Single-residue changes in a nanobody against an ATP cone protein

The starting design is a nanobody (VHH) modelled against a mostly helical face of an ATP cone domain-containing protein from Clostridium thermarum. Every structure here is predicted, and every effect on binding comes from a computed assessment of the interface, with nothing measured.

Target sequence: MKVIKKDRSIQDFDLRKTVLSIERASDDSNESINESDAENIANSITRELNKLGINMIESYKIKDIIIKVLQELGFNGLANIYARGSKQ

Starting nanobody: QVQLQESGGGSVQAGGSLRLSCVASGSISGILATDWYRQAPGKQRELVAGILRLGVKMYGDFVKGRFTISRDNAKNTVYLQMDSLKPEDTAVYYCAALLRRPDGSLENYWGHGTQVTVSS

The predicted pose of the binder on its target:
């Protein structure tokens, strides 16, 4: 999957960078995640992106998907911290 | 600082297996990810596999299914199990630890590398 960045450059989607950003947000919040949580979050993001069936997406739409995944898994505090501080 | 020591490289016939080990020492509490990269002569260094601080595993597209990354936290060791090896897997394999610089940017600290040679 390709990602259209704010500067209009095109990059491959980087799940590693995404998970690192989520781990950073977890460290900055009262809502710590464990190893099982991290795996569930990573798998859920992958599933949601695969459901789109598209090869290219804007970076802000990926951020919205990540926030949705965090909320659906019950990490609302983490979702708020991620939404305010993350950049993709 | 972080020191990384790779081991387990060597020569093997195509179809064979090797297990690489990377032992981390020093200031290891700040490691965000531990990764295996490889570099063949005349080629750029490429990600083979990685394991993040909370255990999420990542693989390069071409090695998923043949290689397995794992970690033993008690030994501060990350392993790369390499099965079904092919001549194109011949490279120097490097362990890398990913840390955050004071300015917030990410930086890799590298081991010295271990040679893997796969003969046809």
């Amino acid at each position: 999957m390709k990602v259209i960045k704010k500067d209009r450059s095109i990059q491959d989607f980087d799940l590693r960078k995404t998970v690192l950003s989520i781990e950073r947000a977890s460290d900055d919040s009262n809502e710590s995640i464990n190893e099982s949580d991290a795996e569930n979050i990573a798998n859920s993001i992958t599933r949601e992106l695969n459901k789109l069936g598209i090869n290219m997406i804007e970076s802000y739409k990926i951020k919205d998907i990540i926030i949705k995944v965090l909320q659906e898994l019950g990490f609302n505090g983490l979702a708020n911290i991620y939404a305010r501080g993350s950049k993709q | 600082q972080v020191q990384l020591q790779e081991s387990g490289g060597g020569s093997v016939q195509a179809g064979g297996s090797l297990r690489l080990s990377c032992v981390a020492s020093g200031s290891i509490s700040g490691i965000l990810a531990t990764d295996w990269y490889r570099q063949a002569p005349g080629k750029q260094r490429e990600l083979v596999a990685g394991i993040l601080r909370l255990g999420v595993k990542m693989y390069g597209d071409f090695v998923k299914g043949r290689f397995t990354i794992s970690r033993d936290n008690a030994k501060n060791t990350v392993y790369l199990q390499m099965d079904s090896l092919k001549p194109e897997d011949t490279a120097v394999y490097y362990c890398a630890a990913l840390l955050r610089r004071p300015d917030g940017s990410l930086e890799n600290y590298w081991g010295h590398g271990t040679q893997v040679t796969v003969s046809s």

Residues are numbered sequentially along each chain, without an antibody numbering scheme. CDR2 supplies most of the contact: binder Leu52, Leu54, Val56 and Met58 lie across a target surface that includes Leu15, Val19, Leu20, Ala38 and Ala42. Around this nonpolar patch, salt bridges join binder Asp35 to target Arg16, binder Arg53 to target Asp27, and the binder's framework Arg71 to target Glu35. In CDR3, Arg100 rests against target Arg24, bringing like charges together.

1. Binder Met58 to Ile. The methionine, in CDR2, lies against target Leu15 and Arg16. The change is expected to help, and this candidate becomes the best design so far. Isoleucine keeps the same neighbours, and binder Leu98 now settles against target Leu20. A shorter, less flexible side chain may let the surfaces seat more closely.

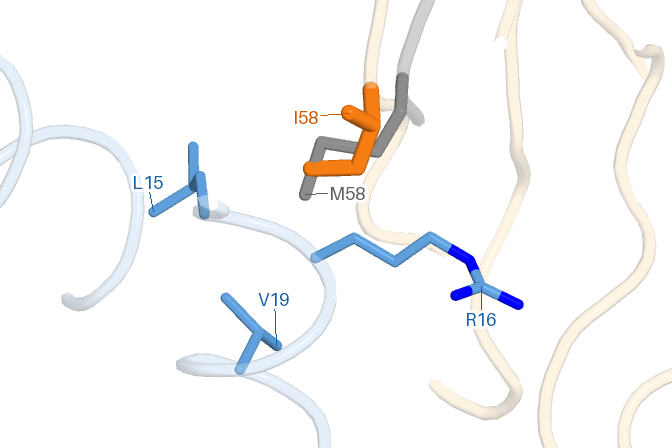
Binder Met58 to Ile beside target Leu15, Arg16 and Val19, with the old side chain gray, the new one orange and target residues blue. Dashes in these pictures mark polar contacts in a single prediction; the text counts only contacts that most of the models share.

2. Binder Ile58 to Tyr. The isoleucine touches target Leu15 and Arg16. This candidate is expected to hurt binding, so Ile58 stays. Tyrosine rests on Arg16 and hydrogen-bonds to it but leaves Leu15, while binder Arg53 gains a salt bridge to target Glu23. The added polar contacts apparently do not repay the loss of an aliphatic fit against Leu15.

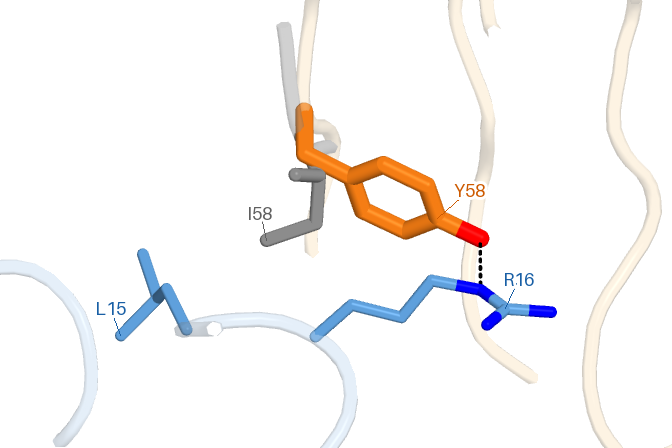
Binder Ile58 to Tyr, with target Leu15 and Arg16.

3. Binder Val56 to Pro. The valine, in CDR2, sits among target Val19, Ala38 and Ala42. Proline is expected to hurt badly and is dropped. The prediction no longer places the nanobody reliably, so there are no new contacts to read. Proline is close to valine in size, which suggests that its constrained backbone or missing amide hydrogen disturbs CDR2.

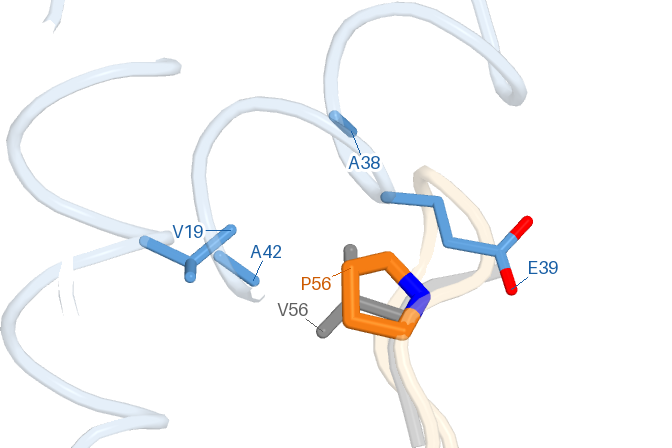
Binder Val56 to Pro, with target Val19, Ala38, Glu39 and Ala42.

4. Binder Val56 to Met. The same valine fills the space by target Val19, Ala38 and Ala42. The change is expected to hurt a great deal, and valine remains. No dependable bound arrangement emerges. Methionine is also nonpolar, so shape is the likelier problem: a long side chain may find no room where the binder comes so close to the target helices.

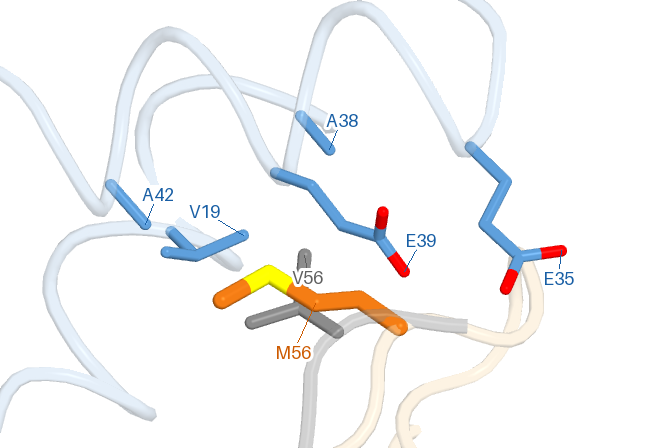
Binder Val56 to Met near target Val19, Glu35, Ala38, Glu39 and Ala42.

5. Binder Leu98 to Val. This CDR3 leucine leans on target Leu20. Shortening it is expected to hurt, and the candidate is set aside. Valine loses Leu20 and only grazes target Arg16. It probably lacks the reach to span the gap that leucine fills.

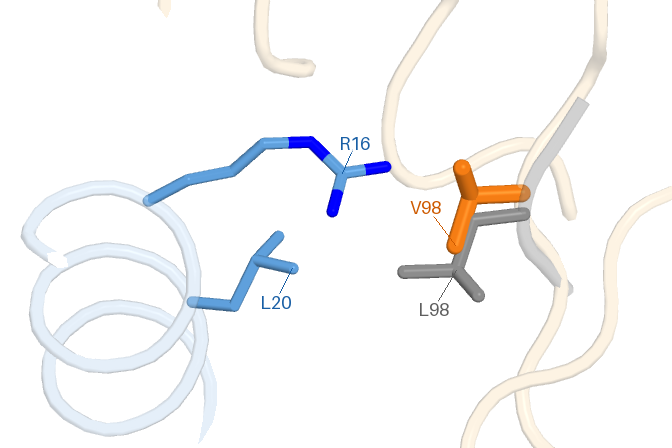
Binder Leu98 to Val, with target Arg16 and Leu20.

6. Binder Arg100 to Tyr. The arginine lies against target Arg24 despite their shared positive charge. Tyrosine is expected to hurt severely, so Arg100 is retained. The new side chain touches Arg24 and hydrogen-bonds to it, but binder Leu98 comes away from target Leu20. The local chemistry looks favorable, so the cost may come from the bulky ring shifting CDR3 off its nonpolar contact.

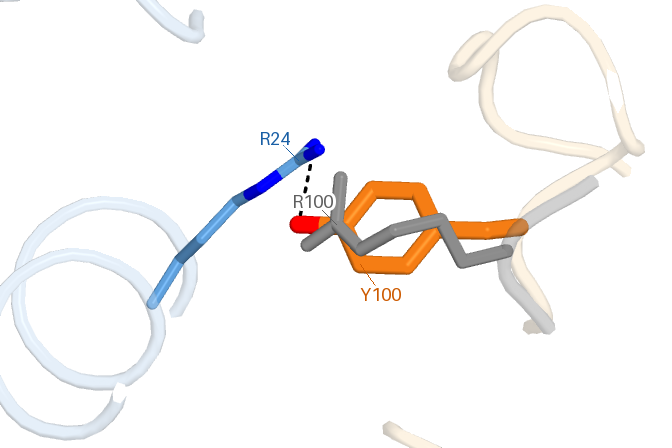
Binder Arg100 to Tyr beside target Arg24.

7. Binder Leu98 to His. The leucine's partner is target Leu20. This change is expected to hurt greatly and is not kept. Histidine makes only glancing contact with target Arg16 and Leu20, and binder Arg100 stops resting on target Arg24. A flat, polar ring seems a poor substitute for leucine's aliphatic tip.

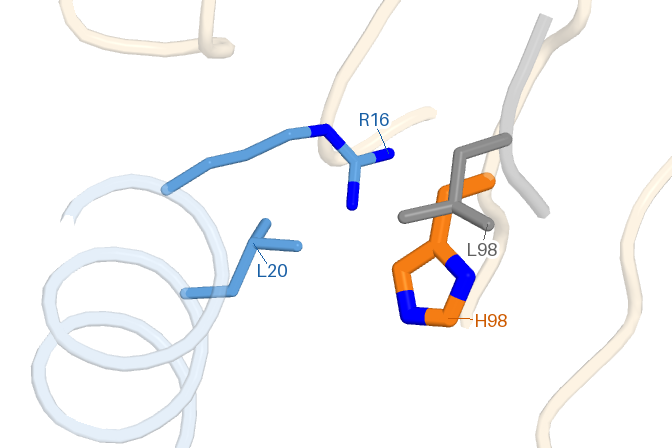
Binder Leu98 to His, with target Arg16 and Leu20.

8. Binder Leu106 to Glu. This CDR3 leucine has no consistent contact with the target. Glutamate is expected to help, and the candidate, carrying both Ile58 and Glu106, becomes the best design so far. Glu106 forms a salt bridge with target Arg24. Binder Arg100 no longer lies against that arginine, although their charges stay close. The likely gain is that an idle position now offers Arg24 an opposite charge.

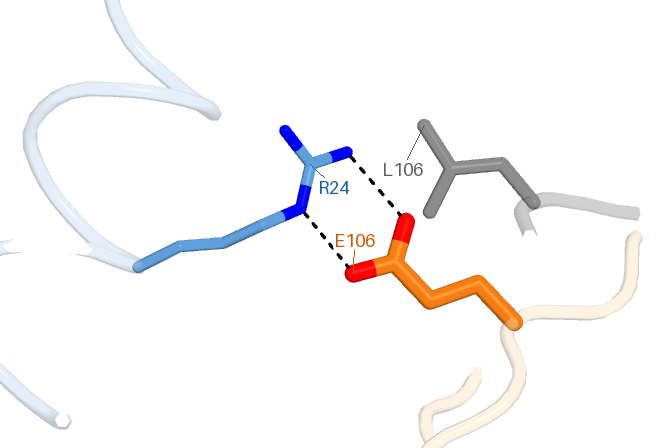
Binder Leu106 to Glu beside target Arg24.

9. Binder Thr34 to Tyr. The threonine, in CDR1, makes no lasting contact with the target. The change is expected to make little difference, and Thr34 stays. Tyrosine finds no regular partner either, probably because this side chain is not positioned to reach the target.

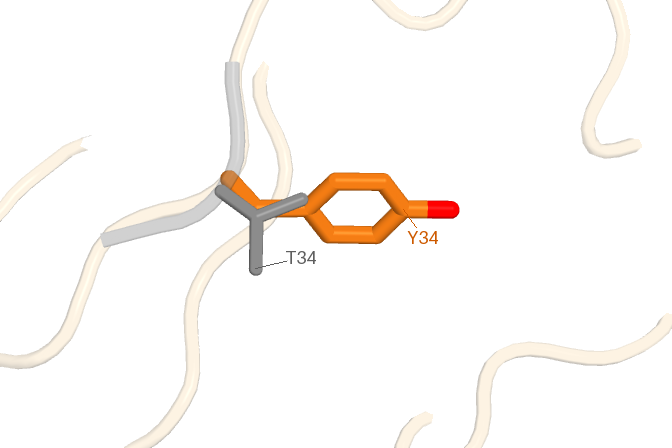
Binder Thr34 to Tyr, with no target residue near enough to draw.

10. Binder Leu54 to His. The leucine, in CDR2, nestles among target Glu23, Ile33, Glu35 and Ala38. Histidine is expected to hurt sharply, leaving the best design so far unchanged. The nanobody's placement becomes uncertain. Despite the glutamates, this site may mainly present carbon surfaces, which would suit a pliable nonpolar side chain better than a rigid polar ring.

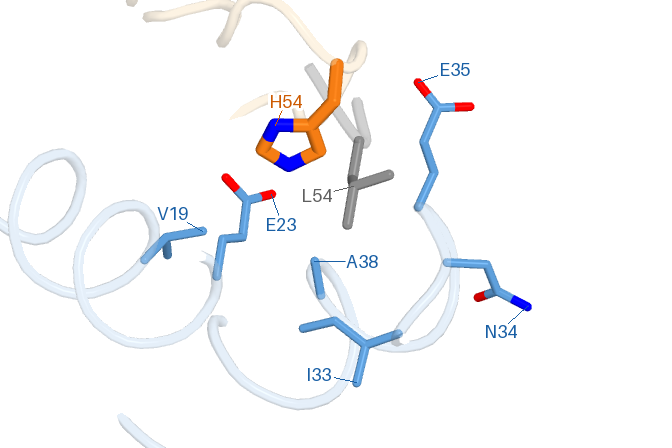
Binder Leu54 to His among target Val19, Glu23, Ile33, Asn34, Glu35 and Ala38.

11. Binder Arg53 to Lys. The arginine, in CDR2, forms a salt bridge with target Asp27. The swap is expected neither to help nor to hurt, and it is not carried forward. Lysine keeps the bridge, and the charge of binder Arg100 is no longer close to target Arg24. Either long, positive side chain appears able to serve Asp27.

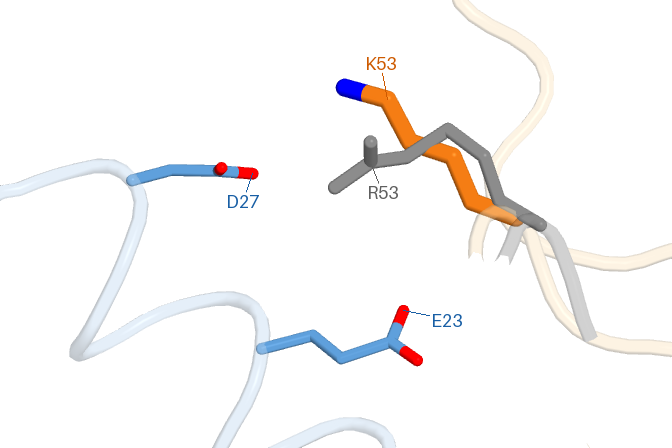
Binder Arg53 to Lys, with target Glu23 and Asp27.

12. Binder Leu98 to Ile. In the best design so far, the leucine still meets target Leu20. Its isomer is expected to hurt, so leucine stays. Isoleucine only brushes target Arg16 and Leu20. Elsewhere, target Glu23 gains contact with binder Leu52 and a backbone hydrogen bond from binder Leu54, while binder Arg100 returns to lie against target Arg24 without their charges crowding. These gains apparently do not offset the looser fit at Leu20, which may need leucine's branch farther from the backbone.

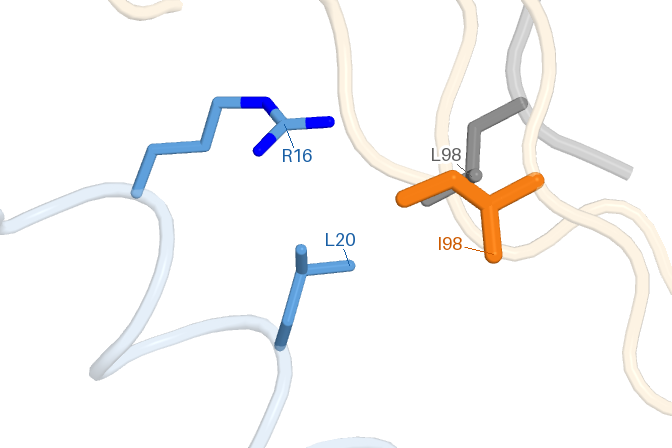
Binder Leu98 to Ile, with target Arg16 and Leu20.

13. Binder Leu52 to Trp. This CDR2 leucine covers target Val19 and Leu20. The candidate is expected to hurt binding heavily and is discarded. The complex cannot be modelled with confidence. A plausible reason is that the large indole does not fit in the middle of the interface and pushes the surfaces apart.

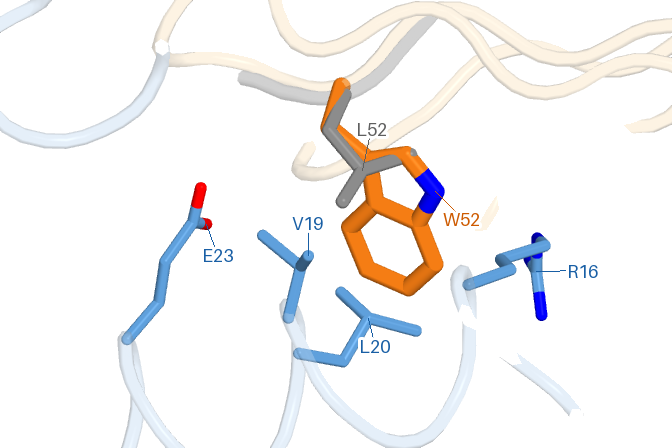
Binder Leu52 to Trp, overlaid on the earlier design's pose, with target Arg16, Val19, Leu20 and Glu23.

14. Binder Leu54 to Met. The leucine contacts target Glu23, Ile33, Glu35 and Ala38. Predicted binding is about the same, and Leu54 is retained. Methionine occupies much the same site, trading Ile33 for target Asn34 and making a backbone hydrogen bond to Glu23. Binder Arg100 also gains a salt bridge with target Asp27. The site, bordered by a target loop, seems able to accommodate another flexible nonpolar side chain.

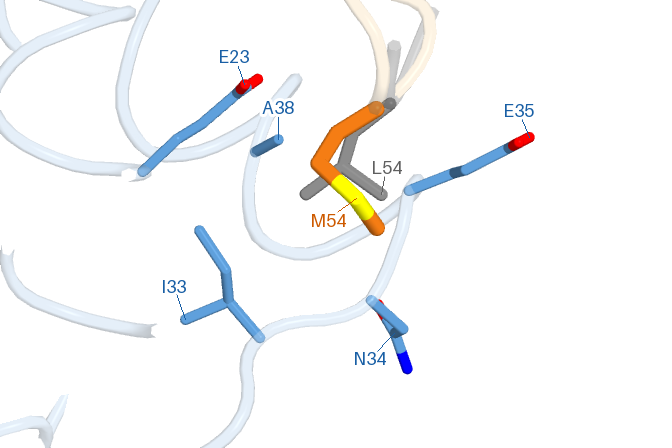
Binder Leu54 to Met among target Glu23, Ile33, Asn34, Glu35 and Ala38.

15. Binder Ile58 to Val. The isoleucine rests on target Leu15 and Arg16. Little effect is expected, and the best design so far keeps Ile58. Valine reaches the same target residues, suggesting that a compact, branched shape matters more here than isoleucine's extra carbon.

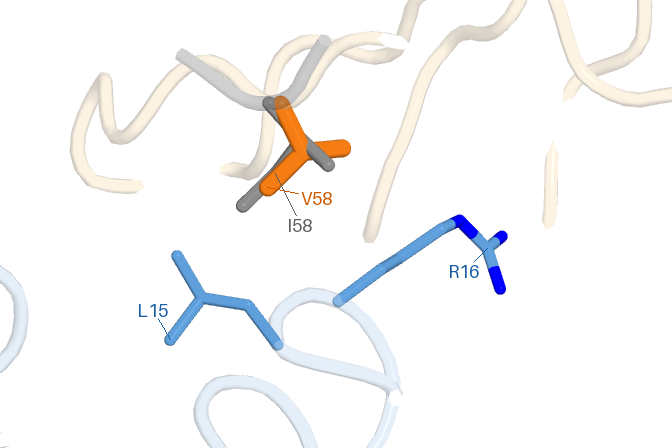
Binder Ile58 to Val, with target Leu15 and Arg16.

16. Binder Arg100 to His. The arginine's charge sits near that of target Arg24. The change is expected to be roughly neutral and is not adopted. Histidine has no persistent contact with the target. Removing the like charge may bring little because binder Glu106 already offsets it.

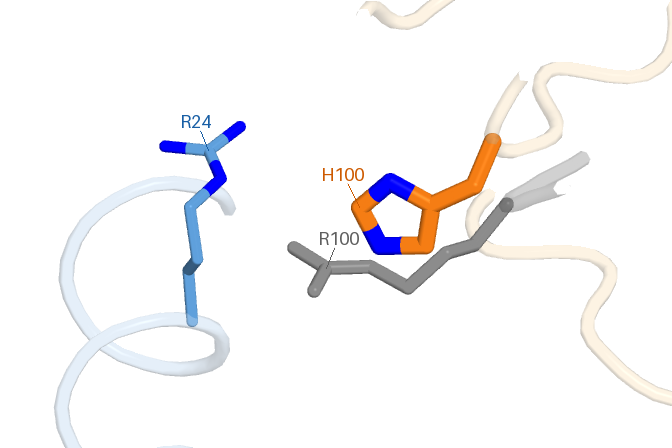
Binder Arg100 to His, with target Arg24.

17. Binder Arg53 to Asn. The arginine pairs with target Asp27. Asparagine is expected to hurt substantially, by a wide margin, so Arg53 stays. The prediction gives no trustworthy position for the nanobody. Since lysine is tolerated here, the probable cause is the loss of the charge and reach needed to pair with Asp27.

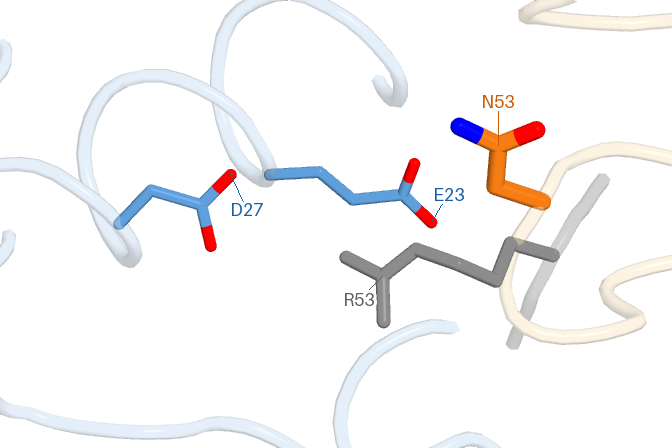
Binder Arg53 to Asn, with target Glu23 and Asp27.

18. Binder Arg100 to Ser. The arginine is a like-charged neighbour of target Arg24. Binding is expected to stay essentially level, and Arg100 remains. Serine does not engage the target in any steady way. Together with the histidine result, this suggests that the position contributes little once binder Glu106 is present.

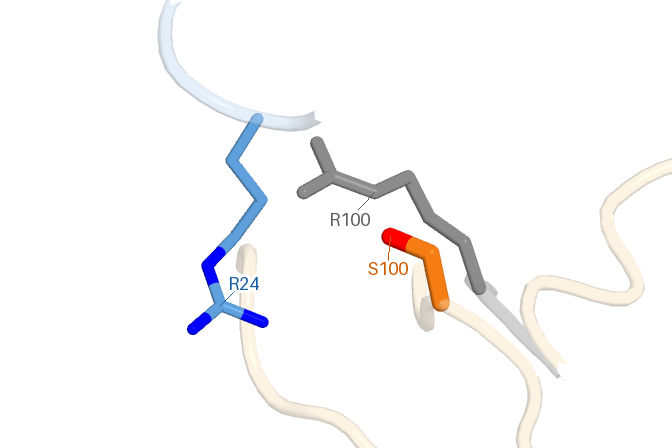
Binder Arg100 to Ser, with target Arg24.

The best design overall is candidate 8, which carries Met58 to Ile and Leu106 to Glu. Together these changes are expected to help greatly relative to the start, and the interface is predicted with confidence.

Final nanobody: QVQLQESGGGSVQAGGSLRLSCVASGSISGILATDWYRQAPGKQRELVAGILRLGVKIYGDFVKGRFTISRDNAKNTVYLQMDSLKPEDTAVYYCAALLRRPDGSEENYWGHGTQVTVSS

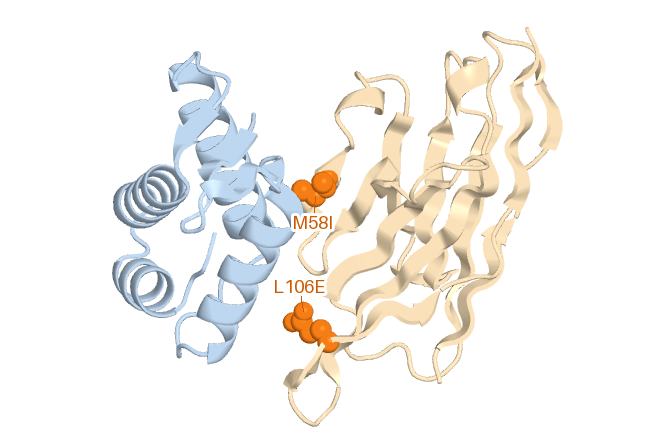
The whole final complex, with the target pale blue, the binder pale orange and the changed side chains, Ile58 and Glu106, as orange spheres.

Against this target, the predictions favor a closely fitted aliphatic core. Binder Leu52 covers target Val19 and Leu20, and binder Val56 fits by target Val19, Ala38 and Ala42. Binder position 54 takes leucine or methionine, and position 58 does best with isoleucine or valine against target Leu15 and Arg16. At binder position 98, leucine is the only residue tried that sits firmly on target Leu20.

Around that core, the predictions favor complementary charges: arginine or lysine at binder position 53 for target Asp27, and glutamate at binder position 106 for target Arg24. The salt bridge from binder Asp35 to target Arg16 persists, though no candidate tests it. With Glu106 present, binder position 100 accepts arginine, histidine or serine.

The binder changes to avoid are rings in the core (tryptophan at 52, histidine at 54 or 98, tyrosine at 58), proline or methionine at 56, valine or isoleucine at 98, and a short, neutral residue such as asparagine at 53. Tyrosine at 100, tried only without Glu106, is also strongly disfavored. In these models, a new hydrogen bond does not make up for losing close contact with target Leu15 or Leu20.